# Shaping an antibody against an ArsC family regulator

Our target is a bacterial protein, an ArsC family transcriptional regulator. The site is mostly helical surface, with some neighboring strand residues, and it mixes hydrophobic and polar side chains.

Here is the target: MTTVFGIKNCDTLKKALKWLDNQGIDYQYHDYRKDGLDAQMLQTFVAELGWEALINKRGTTYRQLSDEQKAHLDQASAIAIMLDNPAIIKRPLLVHKGSYYLGFKENQYADIFA

And here is our starting antibody Fv: VH: QVQLVQSGAEVKKPGSSVKVSCKASGGSIKYAPFSWVRQAPGQGLEWMGWIIPGFGLENYAQKFQGRVIITADESSNTAYMELNSLKSEDTAVYYCAKLEFKVKKSKGKFDLQESYIWGQGTMVTVSS VL: DIVLTQTPLSLPVSLGDQASISCRSSQSFVDSDGNTYLHWYLQKPGQSPKLLIYKVSNRASGVPDRFSGSGSGTDFTLKISRVEAEDLGVYFCSQHDFLGPITFGAGTKLELK

Nothing here comes from an experiment: every structure and every effect on binding is computed. Numbering runs sequentially along each chain. Each design mutates the best one so far, which we call the baseline.

## Heavy-chain Y31I and F55W

We begin with two heavy-chain aromatics. Tyr31 rests against target Phe5, His30 and Met41, hydrogen-bonding to the histidine, while Phe55 meets target Phe5, Thr44, Phe45 and Val95.

The predicted consequence for complex formation is a large loss. No reliable pose emerges. Branched isoleucine or bulky tryptophan may fit poorly, but we cannot separate them.

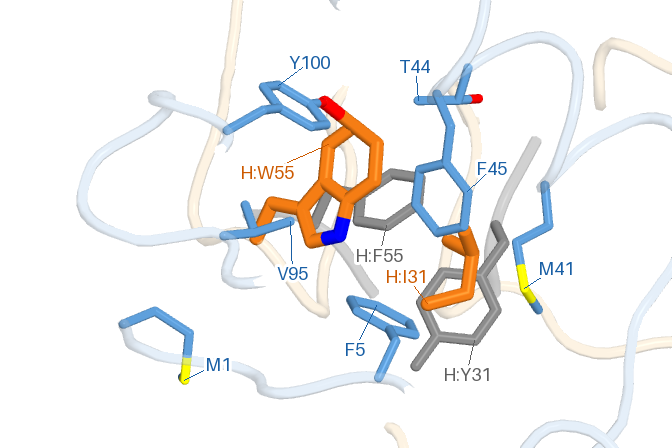
Heavy-chain Y31I and F55W near target Phe5, Met41 and Phe45, with old side chains gray, new ones orange and target residues blue. Each close-up shows one of several predicted models, with close polar atoms joined by dashes; the text counts only contacts that most of the models share.

## Heavy-chain Y31L and D111W

Now heavy-chain Tyr31 becomes leucine, and Asp111, which grazes target Ala76, becomes tryptophan.

With these mutations, the antibody is expected to grip about as tightly as the baseline, so we keep neither. Leu31 contacts target Asp38 and Met41, Trp111 stays peripheral, and heavy-chain Leu112 picks up target Gln75. New packing may offset what the tyrosine supplied.

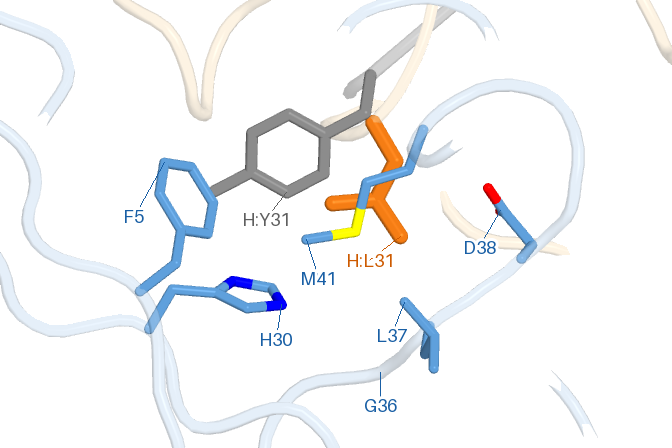
Heavy-chain Y31L beside target Phe5, His30, Asp38 and Met41.

## Heavy-chain Y31K and F55L

This design replaces both heavy-chain rings around target Phe5, Tyr31 with lysine and Phe55 with leucine.

The modelled interaction becomes far weaker, with no dependable pose. A charge near hydrophobic surface could be costly, as could a smaller side chain at 55.

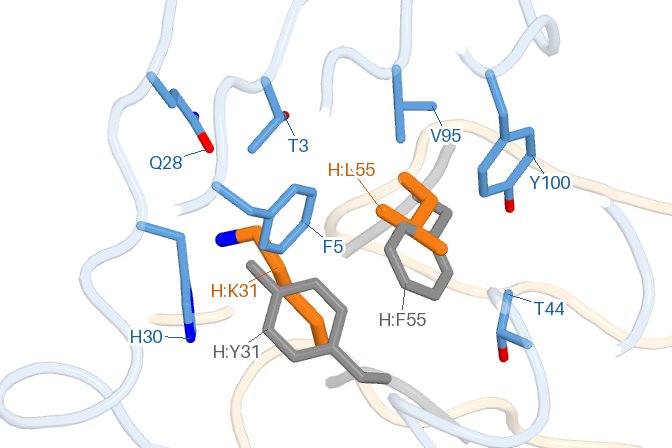
Heavy-chain Y31K and F55L with target Phe5, His30, Thr44 and Val95.

## Heavy-chain Y31K and F101Y

Here the same lysine accompanies a tyrosine in place of heavy-chain Phe101, which lies against target Gln40 and Gln43.

For complex formation, the prediction is a large loss, and the antibody's placement is uncertain. Lysine is the common suspect, though neither design tests it alone.

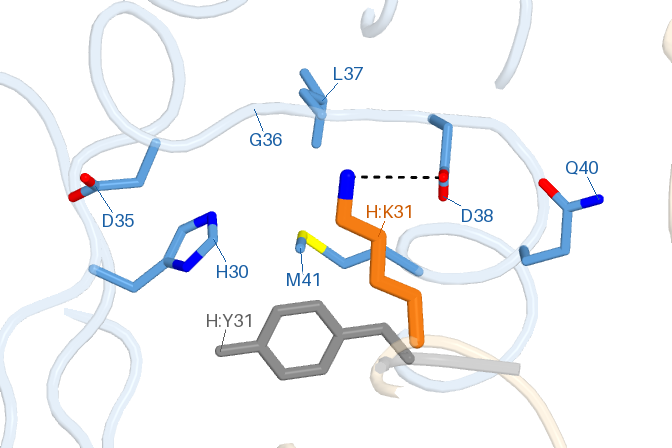
Heavy-chain Y31K near target His30, Asp35, Asp38 and Met41.

## Heavy-chain Y31R

What about arginine alone, where heavy-chain Tyr31 meets target Phe5, His30 and Met41?

The antibody is predicted to hold far more loosely, without a convincing pose. This time position 31 is responsible. Despite nearby target aspartates, the patch seems to prefer an uncharged packing partner.

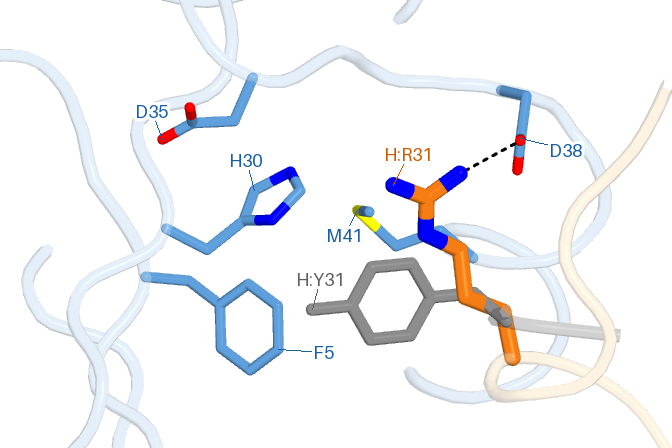
Heavy-chain Y31R among target Phe5, His30, Asp35, Asp38 and Met41.

## Heavy-chain F101L

In CDR-H3, we swap leucine for heavy-chain Phe101, the ring against target Gln40 and Gln43.

Relative to the baseline, F101L makes the predicted interaction stronger, and we carry it forward. Leucine touches the same glutamines, so the contacts alone don't explain the gain. Perhaps a smaller, more flexible side chain settles more easily against this helix.

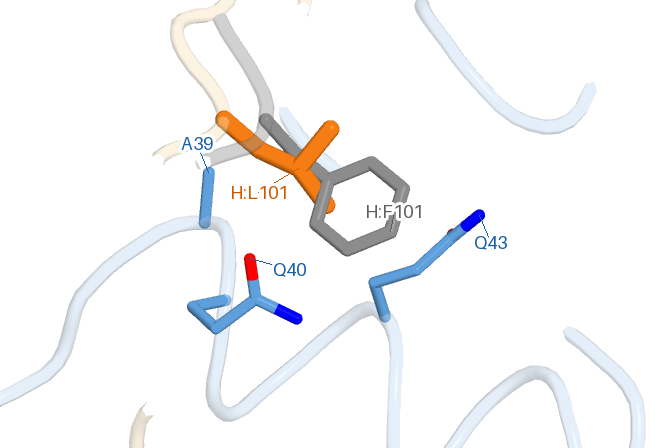
Heavy-chain F101L beside target Ala39, Gln40 and Gln43.

## Heavy-chain Y31F and L101D

In our new baseline, heavy-chain Tyr31 still touches target Phe5, His30 and Met41, though without its hydrogen bond. We remove its hydroxyl and turn heavy-chain Leu101, against target Gln40 and Gln43, into aspartate.

The computed result is a large loss in binding, with no trustworthy pose. Burying aspartate's charge is a plausible cause, but Y31F may contribute.

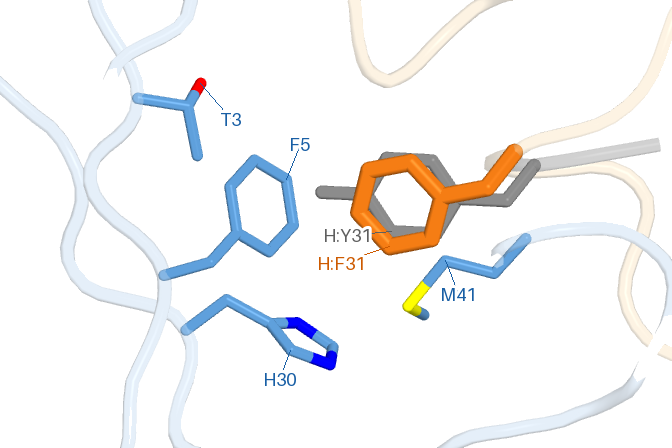
Heavy-chain Y31F with target Thr3, Phe5, His30 and Met41.

## Heavy-chain P53N and light-chain S32N

Asparagines now replace heavy-chain Pro53, which brushes target Met1, and light-chain Ser32, which brushes target Gln75.

The expected grip is about the same, and the baseline stays. Asn53 still skims Met1, Asn32 finds no lasting partner, and light-chain Leu99 loses its contact with target Glu48. These edge contacts probably contribute little.

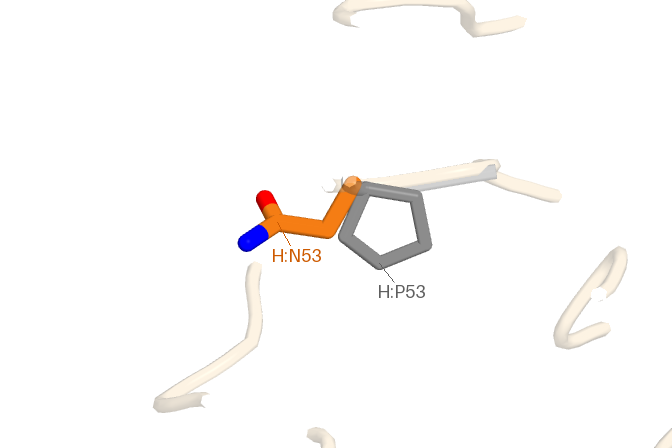
Heavy-chain P53N, with no target residue close enough to draw.

## Heavy-chain G54Y and light-chain F98S

Next we add one ring and remove another. Heavy-chain Gly54 hardly reaches target Met1, while light-chain Phe98 lies across target Gln40, Gln43 and Thr44.

Together, the mutations weaken the predicted interaction. Tyr54 meets target Phe5 and hydrogen-bonds to target His30, but Ser98 only grazes target Ala47. Heavy-chain Tyr31 trades target Phe5 for Asp38, and heavy-chain Leu112 gains target Gln75. Apparently the new contacts cannot repay the lost ones.

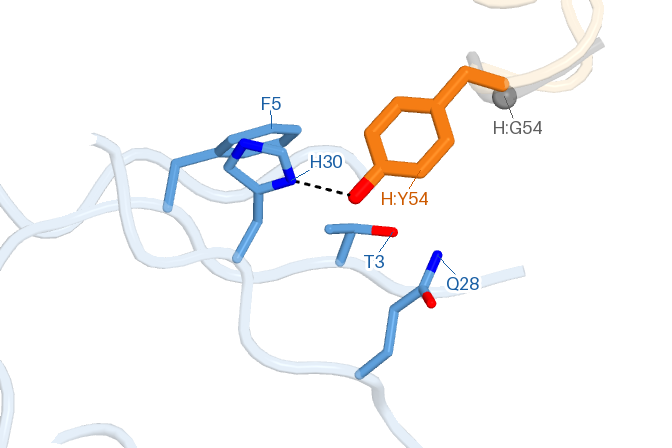
Heavy-chain G54Y near target Thr3, Phe5, Gln28 and His30.

## Light-chain F98S

Now we make only the light-chain mutation, taking that ring away from target Gln40, Gln43 and Thr44.

The predicted consequence is a loss in binding. Serine again makes just a glancing contact with target Ala47. That isolates Phe98 as valuable, probably because its broad face covers helical surface that serine cannot reach.

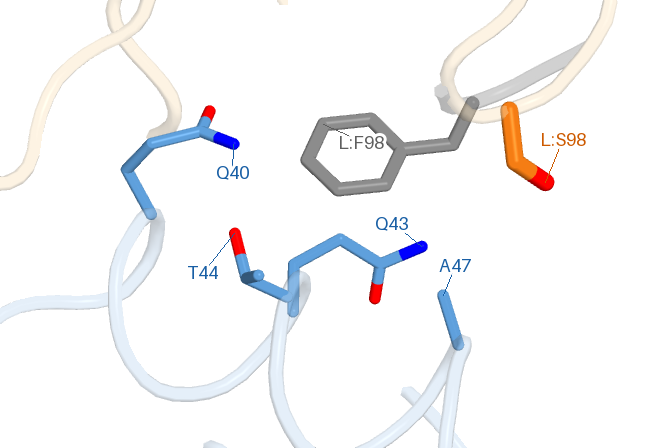
Light-chain F98S beside target Gln40, Gln43, Thr44 and Ala47.

## Heavy-chain L99G and light-chain F98Y

Heavy-chain Leu99, in faint contact with target Gln40, becomes glycine. Light-chain Phe98, on that same helix, gains a hydroxyl.

Once both mutations are made, the modelled grip is far looser, and no pose is secure. The hydroxyl may be hard to bury, or glycine may unsettle CDR-H3; this design cannot tell us which.

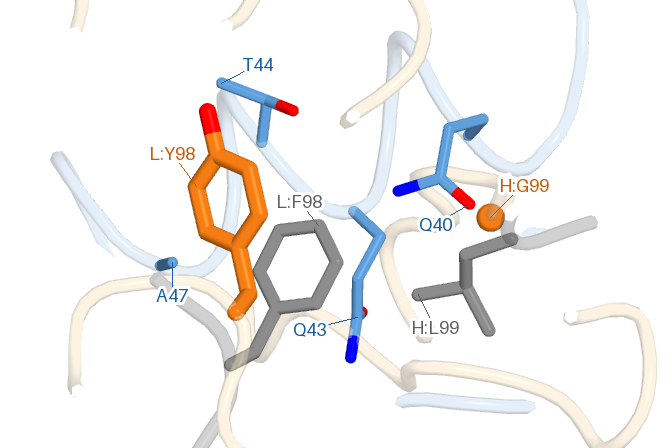
Light-chain F98Y and heavy-chain L99G laid onto the earlier design's pose, near target Gln40, Gln43, Thr44 and Ala47.

## Heavy-chain P33I and F110Y

Heavy-chain Pro33 sits against target Gln40, and heavy-chain Phe110 against target Ala76, Ser77 and Ala80. They become isoleucine and tyrosine.

The computed interaction is stronger, so both join F101L in the baseline. Tyr110 keeps the same partners, Ile33 only brushes Gln40, and light-chain Leu99 loses target Glu48. Those contacts offer no clear explanation. A hydroxyl might suit the polar surroundings of target Ser77, or replacing proline might relax CDR-H1.

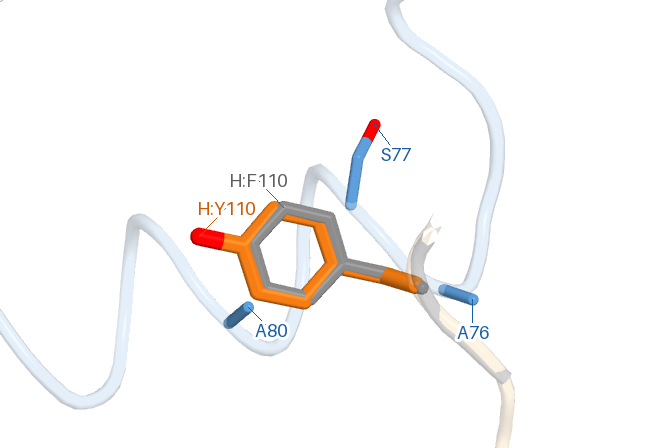
Heavy-chain F110Y with target Ala76, Ser77 and Ala80.

## Heavy-chain K30Y and light-chain F98K

Tyrosine replaces heavy-chain Lys30, which just reaches target Gln28. Lysine replaces light-chain Phe98, now covering target Gln40, Gln43, Thr44 and Ala47.

Predicted complex formation suffers a large loss, leaving no reliable pose. Given the serine result, losing the light-chain ring is the likelier cause, though K30Y is untested alone.

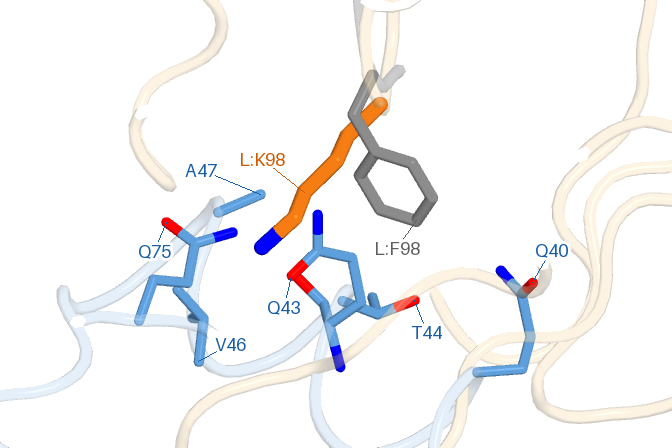
Light-chain F98K laid onto the earlier design's pose, beside target Gln40, Gln43, Thr44 and Ala47.

## Heavy-chain P53Y and light-chain D33S

Heavy-chain Pro53, currently without a consistent target contact, becomes tyrosine. Light-chain Asp33, resting against target Gln75, becomes serine.

The antibody is expected to hold about as tightly as the baseline, which we retain. Tyr53 skims target Met1, and Ser33 hydrogen-bonds to Gln75. Exchanging packing for a hydrogen bond may be an even trade, since water competes for such bonds.

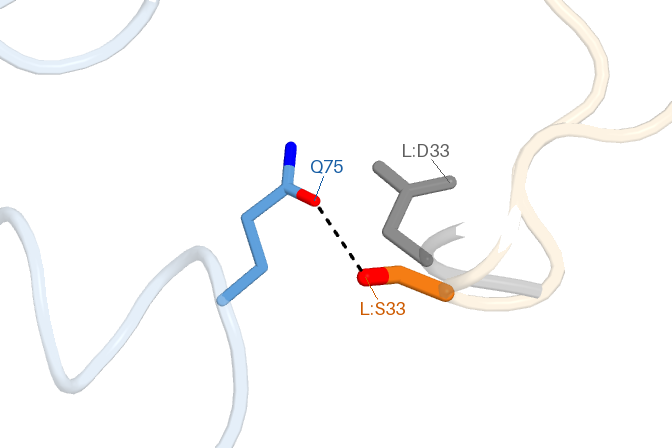
Light-chain D33S next to target Gln75.

## Heavy-chain L57A and S115V

Heavy-chain Leu57, which grazes target Tyr100, shrinks to alanine. Heavy-chain Ser115, with no stable target partner, becomes valine.

The pair makes the predicted interaction stronger, and we keep both. Neither new residue steadily touches the target. Elsewhere, heavy-chain Val103 gains packing against target Ile79, heavy-chain Glu114 hydrogen-bonds to target Gln43, and light-chain Ser32 hydrogen-bonds to target Gln75. The benefit looks indirect, perhaps through shifted loops, and we cannot assign it to either mutation.

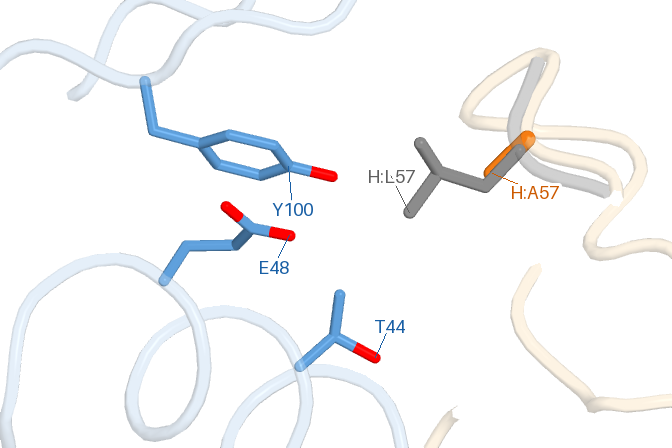
Heavy-chain L57A near target Thr44, Glu48 and Tyr100.

## What this target wants

Our best design carries heavy-chain P33I, L57A, F101L, F110Y and S115V, and is predicted to bind far better than the start.

Here is its sequence: VH: QVQLVQSGAEVKKPGSSVKVSCKASGGSIKYAIFSWVRQAPGQGLEWMGWIIPGFGAENYAQKFQGRVIITADESSNTAYMELNSLKSEDTAVYYCAKLELKVKKSKGKYDLQEVYIWGQGTMVTVSS VL: DIVLTQTPLSLPVSLGDQASISCRSSQSFVDSDGNTYLHWYLQKPGQSPKLLIYKVSNRASGVPDRFSGSGSGTDFTLKISRVEAEDLGVYFCSQHDFLGPITFGAGTKLELK

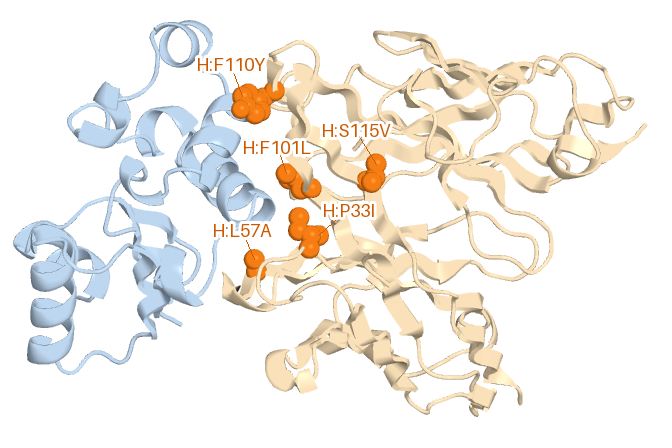
The final complex, with the target pale blue, the antibody pale orange and side chains that differ from the start as orange spheres.

The predictions favor uncharged rings at the heart of the interface. Heavy-chain Tyr31 and Phe55 surround target Phe5, while light-chain Phe98 covers the target helix from Gln40 to Ala47. On that helix, heavy-chain position 101 does better with leucine than phenylalanine.

Along the target's Ala76 to Ala80 stretch, the favored design packs heavy-chain Val103, Tyr110 and Leu112, although the valine and leucine are never varied. Polar partners complete the surface: heavy-chain Glu114 for target Gln43, and light-chain Ser32 and Asp33 for target Gln75.

The predictions argue against positive charge at heavy-chain 31, where leucine is tolerated in one pairing, and against shrinking light-chain Phe98 to serine. With less certainty, because the mutations come in pairs, they also disfavor lysine or tyrosine at light-chain 98, aspartate at heavy-chain 101, and replacing heavy-chain Phe55. They favor preserving that aromatic core while exploring around it, including positions that scarcely touch the target.